User: How does this starting minibinder sit on Natterin-4 from Zophobas morio?

Target: MAHHSSFDWVNSCVTDGKVPPMAIQMGVDAQGHANFIGRAHFNGELAPVHVVPAKRAAYVANYGKEHRVDSYQVLCATNLHWVPSHGGHVPPGAVQAGHNKDGAPLYVGRAFHAGSWIIGKIHPKFGVCLIPAHGKEVTVSNYEALVSNS

Starting design: MSARFNKVVAESSKLLKGMPKEVLKDPEAVMGAFYKIAKKELSSKEERKNLLRVMGMAAAIAAMEKAPEEEHEKIQKRYFKARDKYLKLLD

The two are predicted to dock like this:
């Protein structure tokens, strides 16, 4: 029997500091806080969000800035893995979070930045990956794409 | 990406940080400068393209930081238009 990756975007918010039971933990930050993969509508985009329940915070990169969001969907999934990539490219099976303002696809990525793995948006049309960090939208040259193994 | 690519990105980022608002108002000139750096410092077509992709987005962000928010979308579109012209020259 073939194993298919399955994933679902589950509504969540920052108010209780929790995530859905099947949420994929992306990692742990330098302070020991678990972080998770989300997405949210923001400024005409549906974009990846870096979720930190212990801080009751989630962050999105948009137009040069890091923004907090209070409501988002959390990725709940099985059989996903991370694949190194660059140049806005995504491998076959990459997980699409949504789209930019113009309808171009945005994919779930992560990059190691200042000692922590941070969830960001891979933007194939722009040829980059962008992460929310330190109040800014940071362009990264090396990132990993989230990919379905099936 | 190679160690050379990472060094060129770091040096390009330093150059960008030093660009005043007046320079950043001309995306064609800014992307032209990074195009020249890519051609001079990198031999791989893919690394040259990736430098332009990364620096085009970074330059747009730098320009947005020095402009009113209502101009940010237009600034980004202008930078990507300039970048894409130079990307085609690398094909």
């Amino acid at each position: 029997m073939a194993h298919h990756s399955s994933f679902d975007w589950v509504n969540s918010c920052v108010t209780d500091g929790k995530v859905p039971p099947m949420a994929i933990q992306m990692g742990v930050d330098a302070q020991g806080h678990a972080n998770f993969i989300g997405r949210a509508h923001f400024n005409g985009e549906l974009a990846p969000v870096h979720v930190v329940p212990a801080k009751r915070a989630a962050y999105v990169a948009n137009y040069g800035k890091e923004h907090r969001v209070d409501s988002y969907q959390v990725l709940c999934a099985t059989n996903l893995h991370w694949v190194p990539s660059h140049g806005g490219h995504v491998p076959p099976g990459a997980v699409q979070a949504g789209h930019n303002k113009d309808g171009a696809p945005l994919y779930v990525g992560r990059a190691f930045h200042a000692g922590s793995w941070i969830i960001g948006k891979i933007h194939p049309k722009f040829g980059v990956c962008l992460i929310p960090a330190h109040g800014k939208e940071v362009t990264v040259s090396n990132y990993e794409a989230l990919v379905s193994n099936s | 990406m190679s160690a050379r690519f990472n060094k060129v990105v770091a040096e390009s980022s330093k150059l960008l940080k030093g660009m005043p608002k007046e320079v950043l108002k001309d995306p064609e000139a800014v992307m032209g400068a990074f195009y020249k750096i890519a051609k001079k410092e990198l031999s791989s077509k893919e690394e040259r393209k990736n430098l332009l992709r990364v620096m085009g987005m970074a330059a747009a962000i730098a320009a947005m930081e020095k402009a009113p928010e209502e101009e940010h979308e237009k600034i980004q579109k202008r930078y990507f238009k300039a970048r894409d012209k130079y990307l085609k020259l690398l094909d």

Reply: Mainly through helices 4 and 5. On helix 4, binder Glu46, Asn50 and Arg53 meet the target's His86–Gly87 stretch, binder Val54, Met57 and Ile61 lie across the strands around target Thr139, and binder Glu65 forms a salt bridge with target Lys136. On helix 5, binder Gln76, Phe80 and Arg83 gather around target Phe126. All structures and outcomes here are computed predictions, not laboratory measurements. Each design is compared with its parent, the best binder so far.

User: Should M1L with N50L be avoided?

Reply: Yes, predicted binding drops sharply. In the parent, binder Met1 rests on target His86, and binder Asn50 hydrogen-bonds to the backbone of target Gly87. Leucine's side chain cannot make that bond, which may matter, but the variant has no reliable placement to inspect.

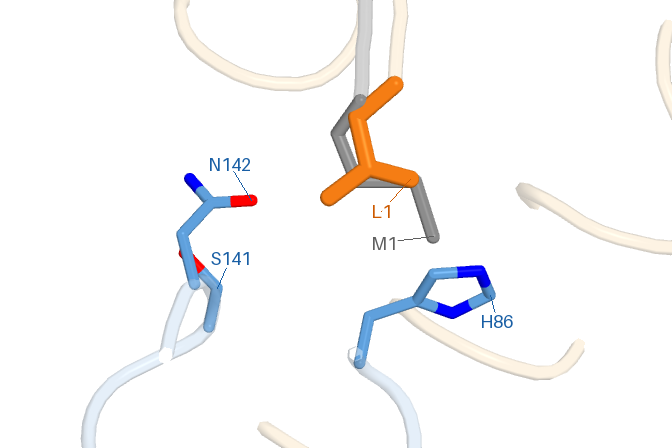
M1L laid onto the parent's pose, with the old side chain gray, the new one orange, and target His86, Ser141 and Asn142 blue. Only one of the repeated predictions is pictured each time, with dashes for its possible hydrogen bonds; the text follows the consensus of the predictions, so the two can differ.

User: Does N50D with F80M weaken or strengthen binding?

Reply: It greatly strengthens predicted binding, and this design becomes the parent. Binder Asp50 trades the bond to target Gly87 for one to target His86, plausibly a good partner for a carboxylate. Binder Met80 keeps phenylalanine's contact with target Phe126, which binder Met57 now reaches too. Neither mutation can be credited alone.

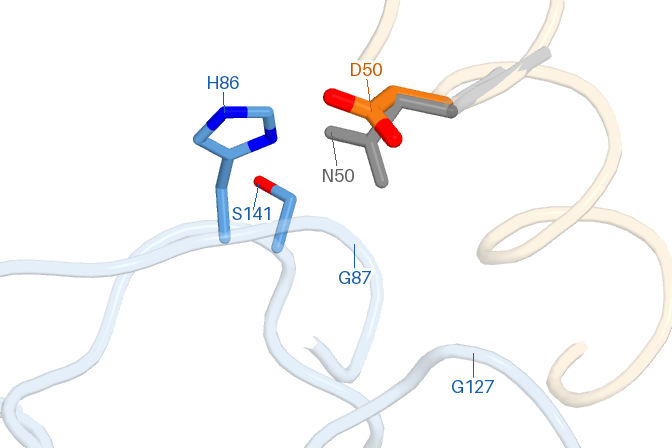
N50D beside target His86 and Gly87.

User: Is the I61Q, H72Y variant a weaker or stronger partner?

Reply: Much weaker, the prediction suggests, so the parent stays. Binder Gln61 adds hydrogen bonds to target Glu137 and Thr139 where isoleucine only packed, and binder Tyr72 leans on target Tyr63, which histidine grazed. However, contacts with target Val128, Ser141 and Asn142 disappear, and binder Glu73 nears the similarly negative target Asp102. Those costs may outweigh the gains.

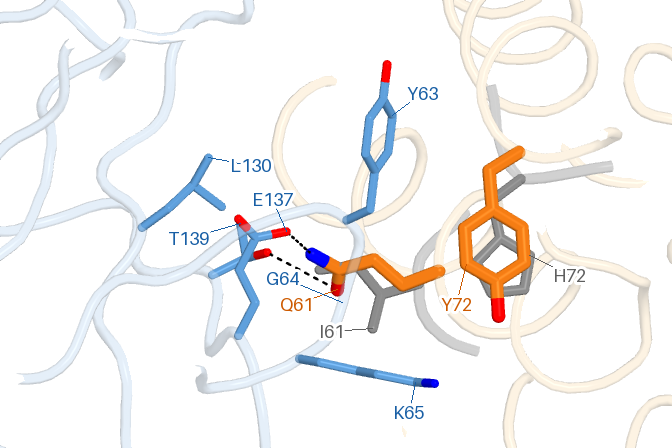
I61Q and H72Y with target Tyr63, Glu137 and Thr139.

User: In what direction, if any, would D50E with Q76A move binding?

Reply: Steeply downward in the prediction, with no dependable pose. The longer glutamate may misalign the bond from binder Asp50 to target His86, while alanine may fall short of target Tyr63, which binder Gln76 touches in the parent.

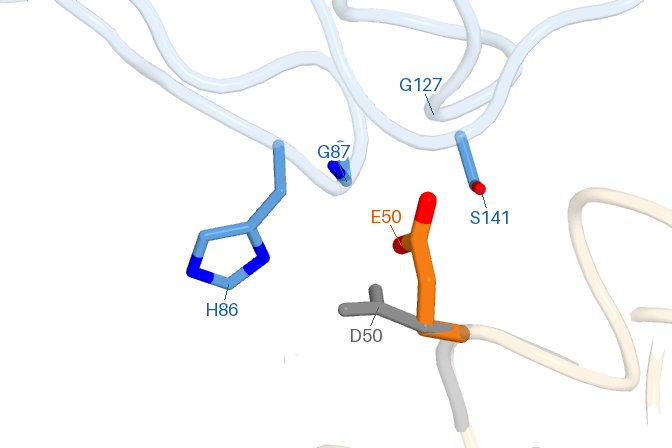
D50E overlaid on the parent's pose near target His86 and Gly87.

User: Should E46D with Q76R be avoided?

Reply: Yes, modelled binding falls heavily. The parent's Glu46 lies against target His86, and its Gln76 against target Tyr63. Shortening the first or putting a long, positive side chain at the second could disturb the fit, but the complex is too uncertain to tell.

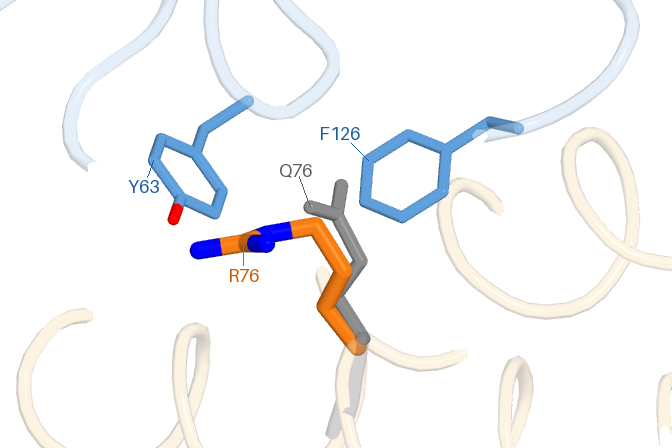
Q76R overlaid on the parent's pose near target Tyr63 and Phe126.

User: Does E73F with Q76Y weaken or strengthen binding?

Reply: It weakens computed binding severely, leaving the placement unclear. Both original binder residues touch target Tyr63, and binder Glu73 also pairs with target Lys101. Phenylalanine cannot keep that salt bridge, and two new rings may crowd the site.

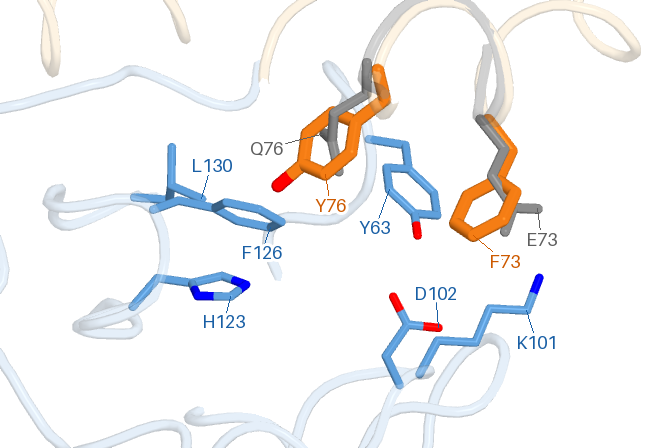
E73F and Q76Y with target Tyr63, Lys101 and Phe126.

User: Is the S12A, R53K, H72Y, R78K variant a weaker or stronger partner?

Reply: Stronger, by prediction, and all four mutations carry forward. Binder Lys53 keeps arginine's packing against target Gly87 and Gly127 and adds a hydrogen bond to that Gly87's backbone. Binder Tyr72 engages target Tyr63 more fully than histidine, and binder Val54 reaches target Val140. Meanwhile, binder Glu73 leaves target Tyr63 and nears target Asp102, and a bond to target Asn142 goes. Binder positions 12 and 78 make no lasting contact before or after, so the gain plausibly comes from 53 or 72, though neither is isolated.

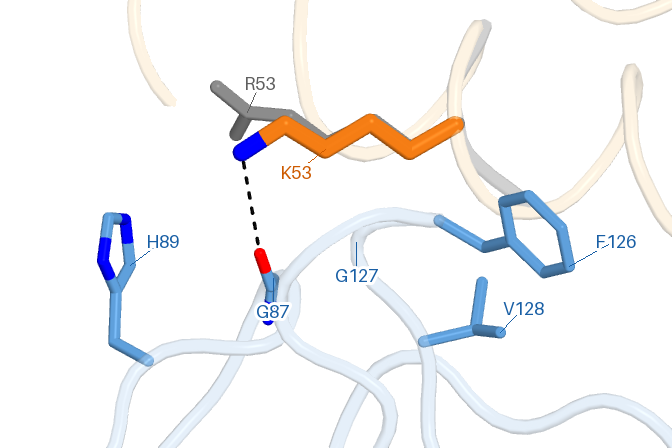
R53K beside target Gly87 and Gly127.

User: Which way, if any, would V54S, E65D, Y72R and M80G together move binding?

Reply: Far downward, as modelled, and no trustworthy pose emerges. The parent's Val54 sits on target residues 139 to 141, while its Glu65, Tyr72 and Met80 meet target Lys136, Tyr63 and Phe126, respectively. Stripping nonpolar surface while shortening a salt-bridging side chain probably removes too much support.

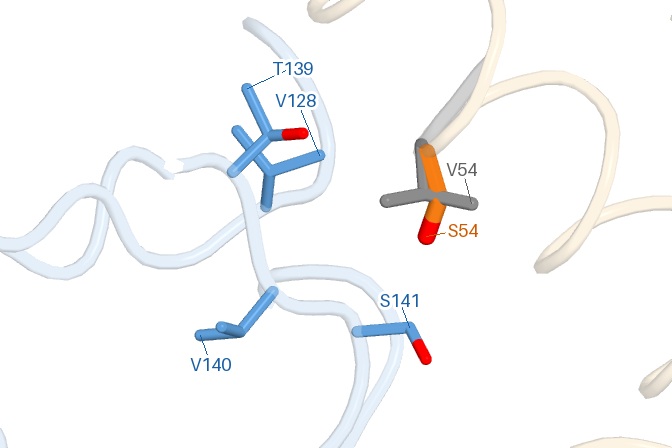
V54S overlaid on the parent's pose near target Thr139, Val140 and Ser141.

User: Should E46L with D50A be avoided?

Reply: Yes, expected binding drops a long way. Binder Leu46 still touches target His86, but binder Ala50 loses aspartate's hydrogen bond to it. Binder Lys53 also releases target Gly87, and binder Val54 leaves target Val140. The aspartate may help hold its neighbors in position.

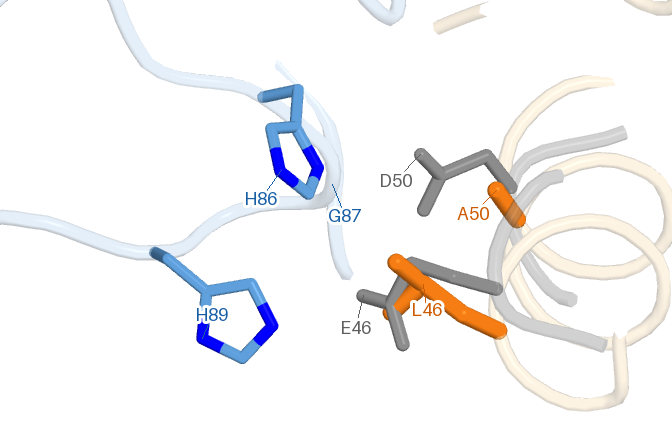
E46L and D50A with target His86, Gly87 and His89.

User: Does P20E with D50A weaken or strengthen binding?

Reply: It greatly weakens predicted binding. Binder position 20 has no stable target contact in either form, while the bonds to target His86 and Gly87 vanish again and binder Arg83 loses packing against target Phe126. The repetition points toward D50A, although it is not tested alone.

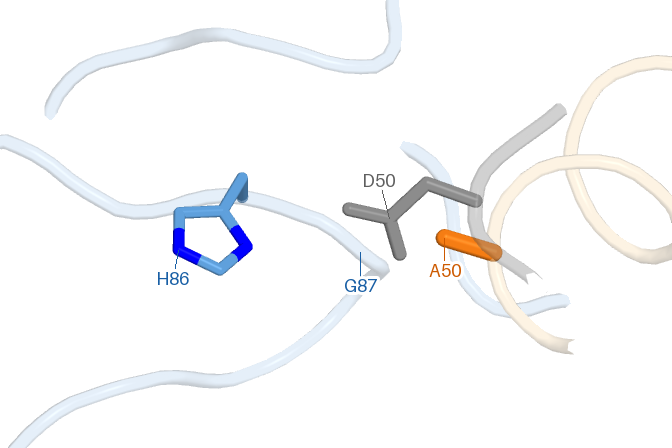
D50A beside target His86 and Gly87.

User: Is the N6K, V54Y variant a weaker or stronger partner?

Reply: Far weaker, it appears from the prediction. The parent's Asn6 only brushes target Asn142, whereas its Val54 nestles against target Thr139, Val140 and Ser141. Tyrosine may be too bulky there, though without a settled pose that remains a guess.

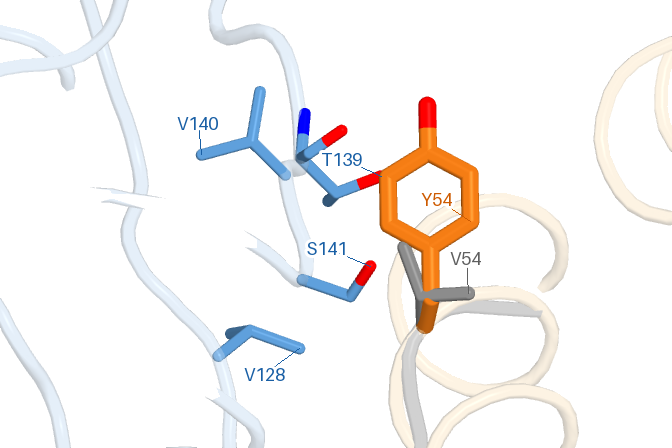
V54Y overlaid on the parent's pose near target Thr139, Val140 and Ser141.

User: In what direction, if any, would K53L, E65R, Q76F and R83K move binding?

Reply: Sharply downward, as computed. Binder Leu53 keeps its packing but cannot hydrogen-bond to target Gly87, and binder Lys83 loses arginine's bond to the backbone of target Phe126. Binder Arg65 gains a backbone bond to target Gly64, yet replaces the salt bridge to target Lys136 with a likely repulsion. Binder Phe76 touches target Phe126, as glutamine does. The lost polar pairings probably dominate.

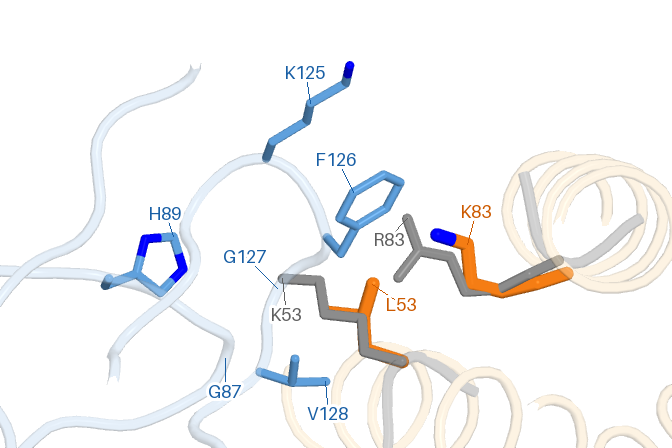
K53L and R83K with target Gly87, Phe126 and Gly127.

User: Should A58Q with I61Q be avoided?

Reply: No, it boosts predicted binding, giving a new parent. Binder Gln58, like alanine, only skims target Thr139. Binder Gln61 keeps isoleucine's contact with target Gly64 and hydrogen-bonds to target Thr139 and Glu137, including the latter's backbone. An amide both donates and accepts hydrogen bonds, which may suit this polar strand, although contacts with target Val128 and Val140 are lost. Binder Gln61 and Tyr72 also occur together in the much poorer I61Q, H72Y design, so the surrounding sequence seems to matter. The contacts do not fully explain the reversal.

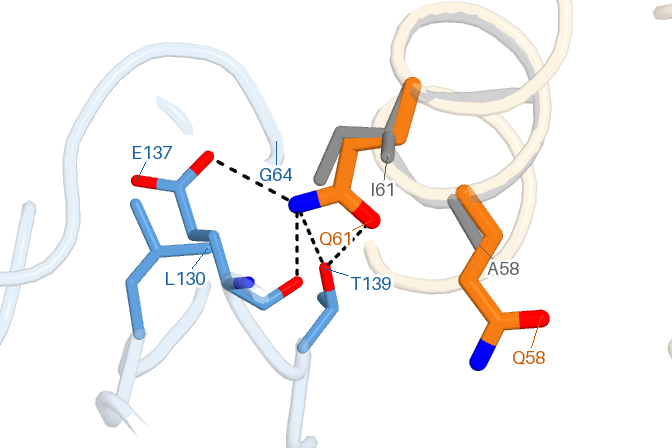
A58Q and I61Q with target Gly64, Glu137 and Thr139.

User: Does M1V with E46L weaken or strengthen binding?

Reply: It weakens modelled binding greatly, with no convincing placement. In the parent, binder Met1 touches target His86 and Asn142, and binder Glu46 hydrogen-bonds to that histidine. Valine has less reach and leucine cannot make the bond, so either could contribute.

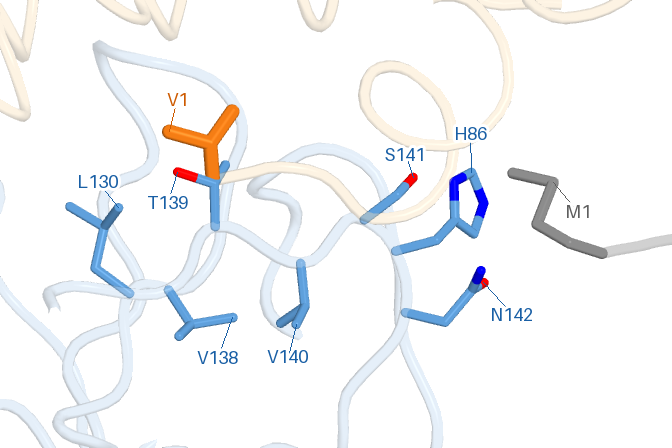
M1V overlaid on the parent's pose near target His86 and Asn142.

User: Is the D50S, Q76Y variant a weaker or stronger partner?

Reply: It is predicted to be much weaker. Binder Tyr76 retains glutamine's contacts with target Tyr63 and Phe126, but binder Ser50 loses the bond to target His86. Packing from binder Glu46 and Lys53 onto target His86 and Gly87 also goes. Serine, though polar, may lack the necessary reach or charge.

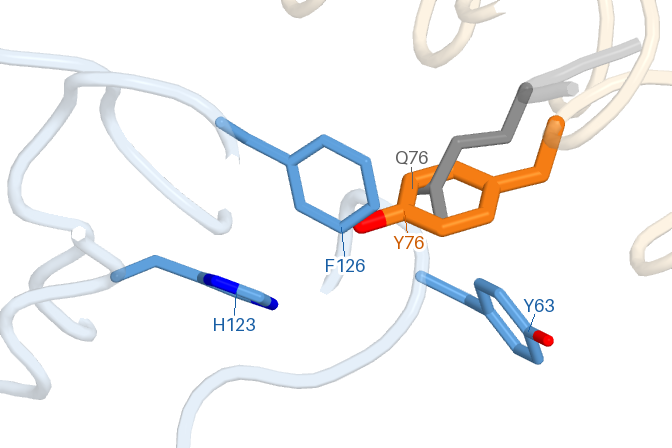
Q76Y beside target Tyr63, His123 and Phe126.

User: Which design is best overall, and what does this target want?

Reply: The design that adds A58Q and I61Q to the inherited S12A, N50D, R53K, H72Y, R78K and F80M. Its interface is confidently modelled, and its predicted binding is far better than the starting design's.

Final design: MSARFNKVVAEASKLLKGMPKEVLKDPEAVMGAFYKIAKKELSSKEERKDLLKVMGMQAAQAAMEKAPEEEYEKIQKKYMKARDKYLKLLD

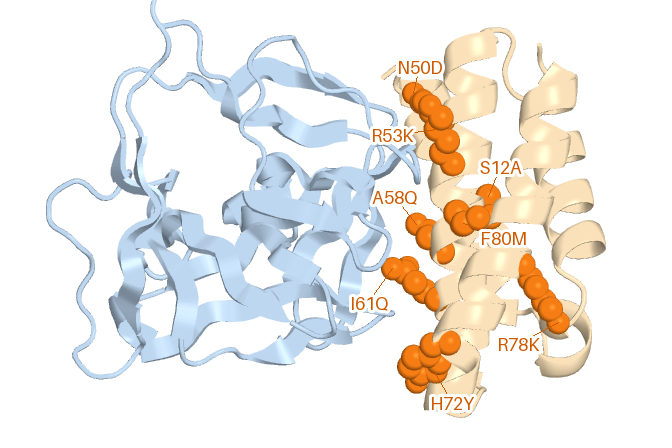
The final complex, with the target pale blue, the binder pale orange, and side chains that differ from the start as orange spheres.

The predictions favor acidic binder residues at target His86, namely Glu46 and especially Asp50: every design replacing that aspartate fares far worse. Along helix 4, they favor binder Lys53 bonding to the target backbone, compact Val54 and nonpolar Met57 for packing, Gln61 for hydrogen bonds in this sequence context, and Glu65 opposite target Lys136. The target's aromatic Tyr63 and Phe126 are covered by binder Met64, Tyr72, Gln76 and Met80, with binder Arg83 reaching the target backbone.

They disfavor designs that remove those polar pairings, put serine or tyrosine at binder position 54, or place a positive charge at binder position 65. Because the mutations come in groups, these preferences are inferences, best rechecked in each new parent.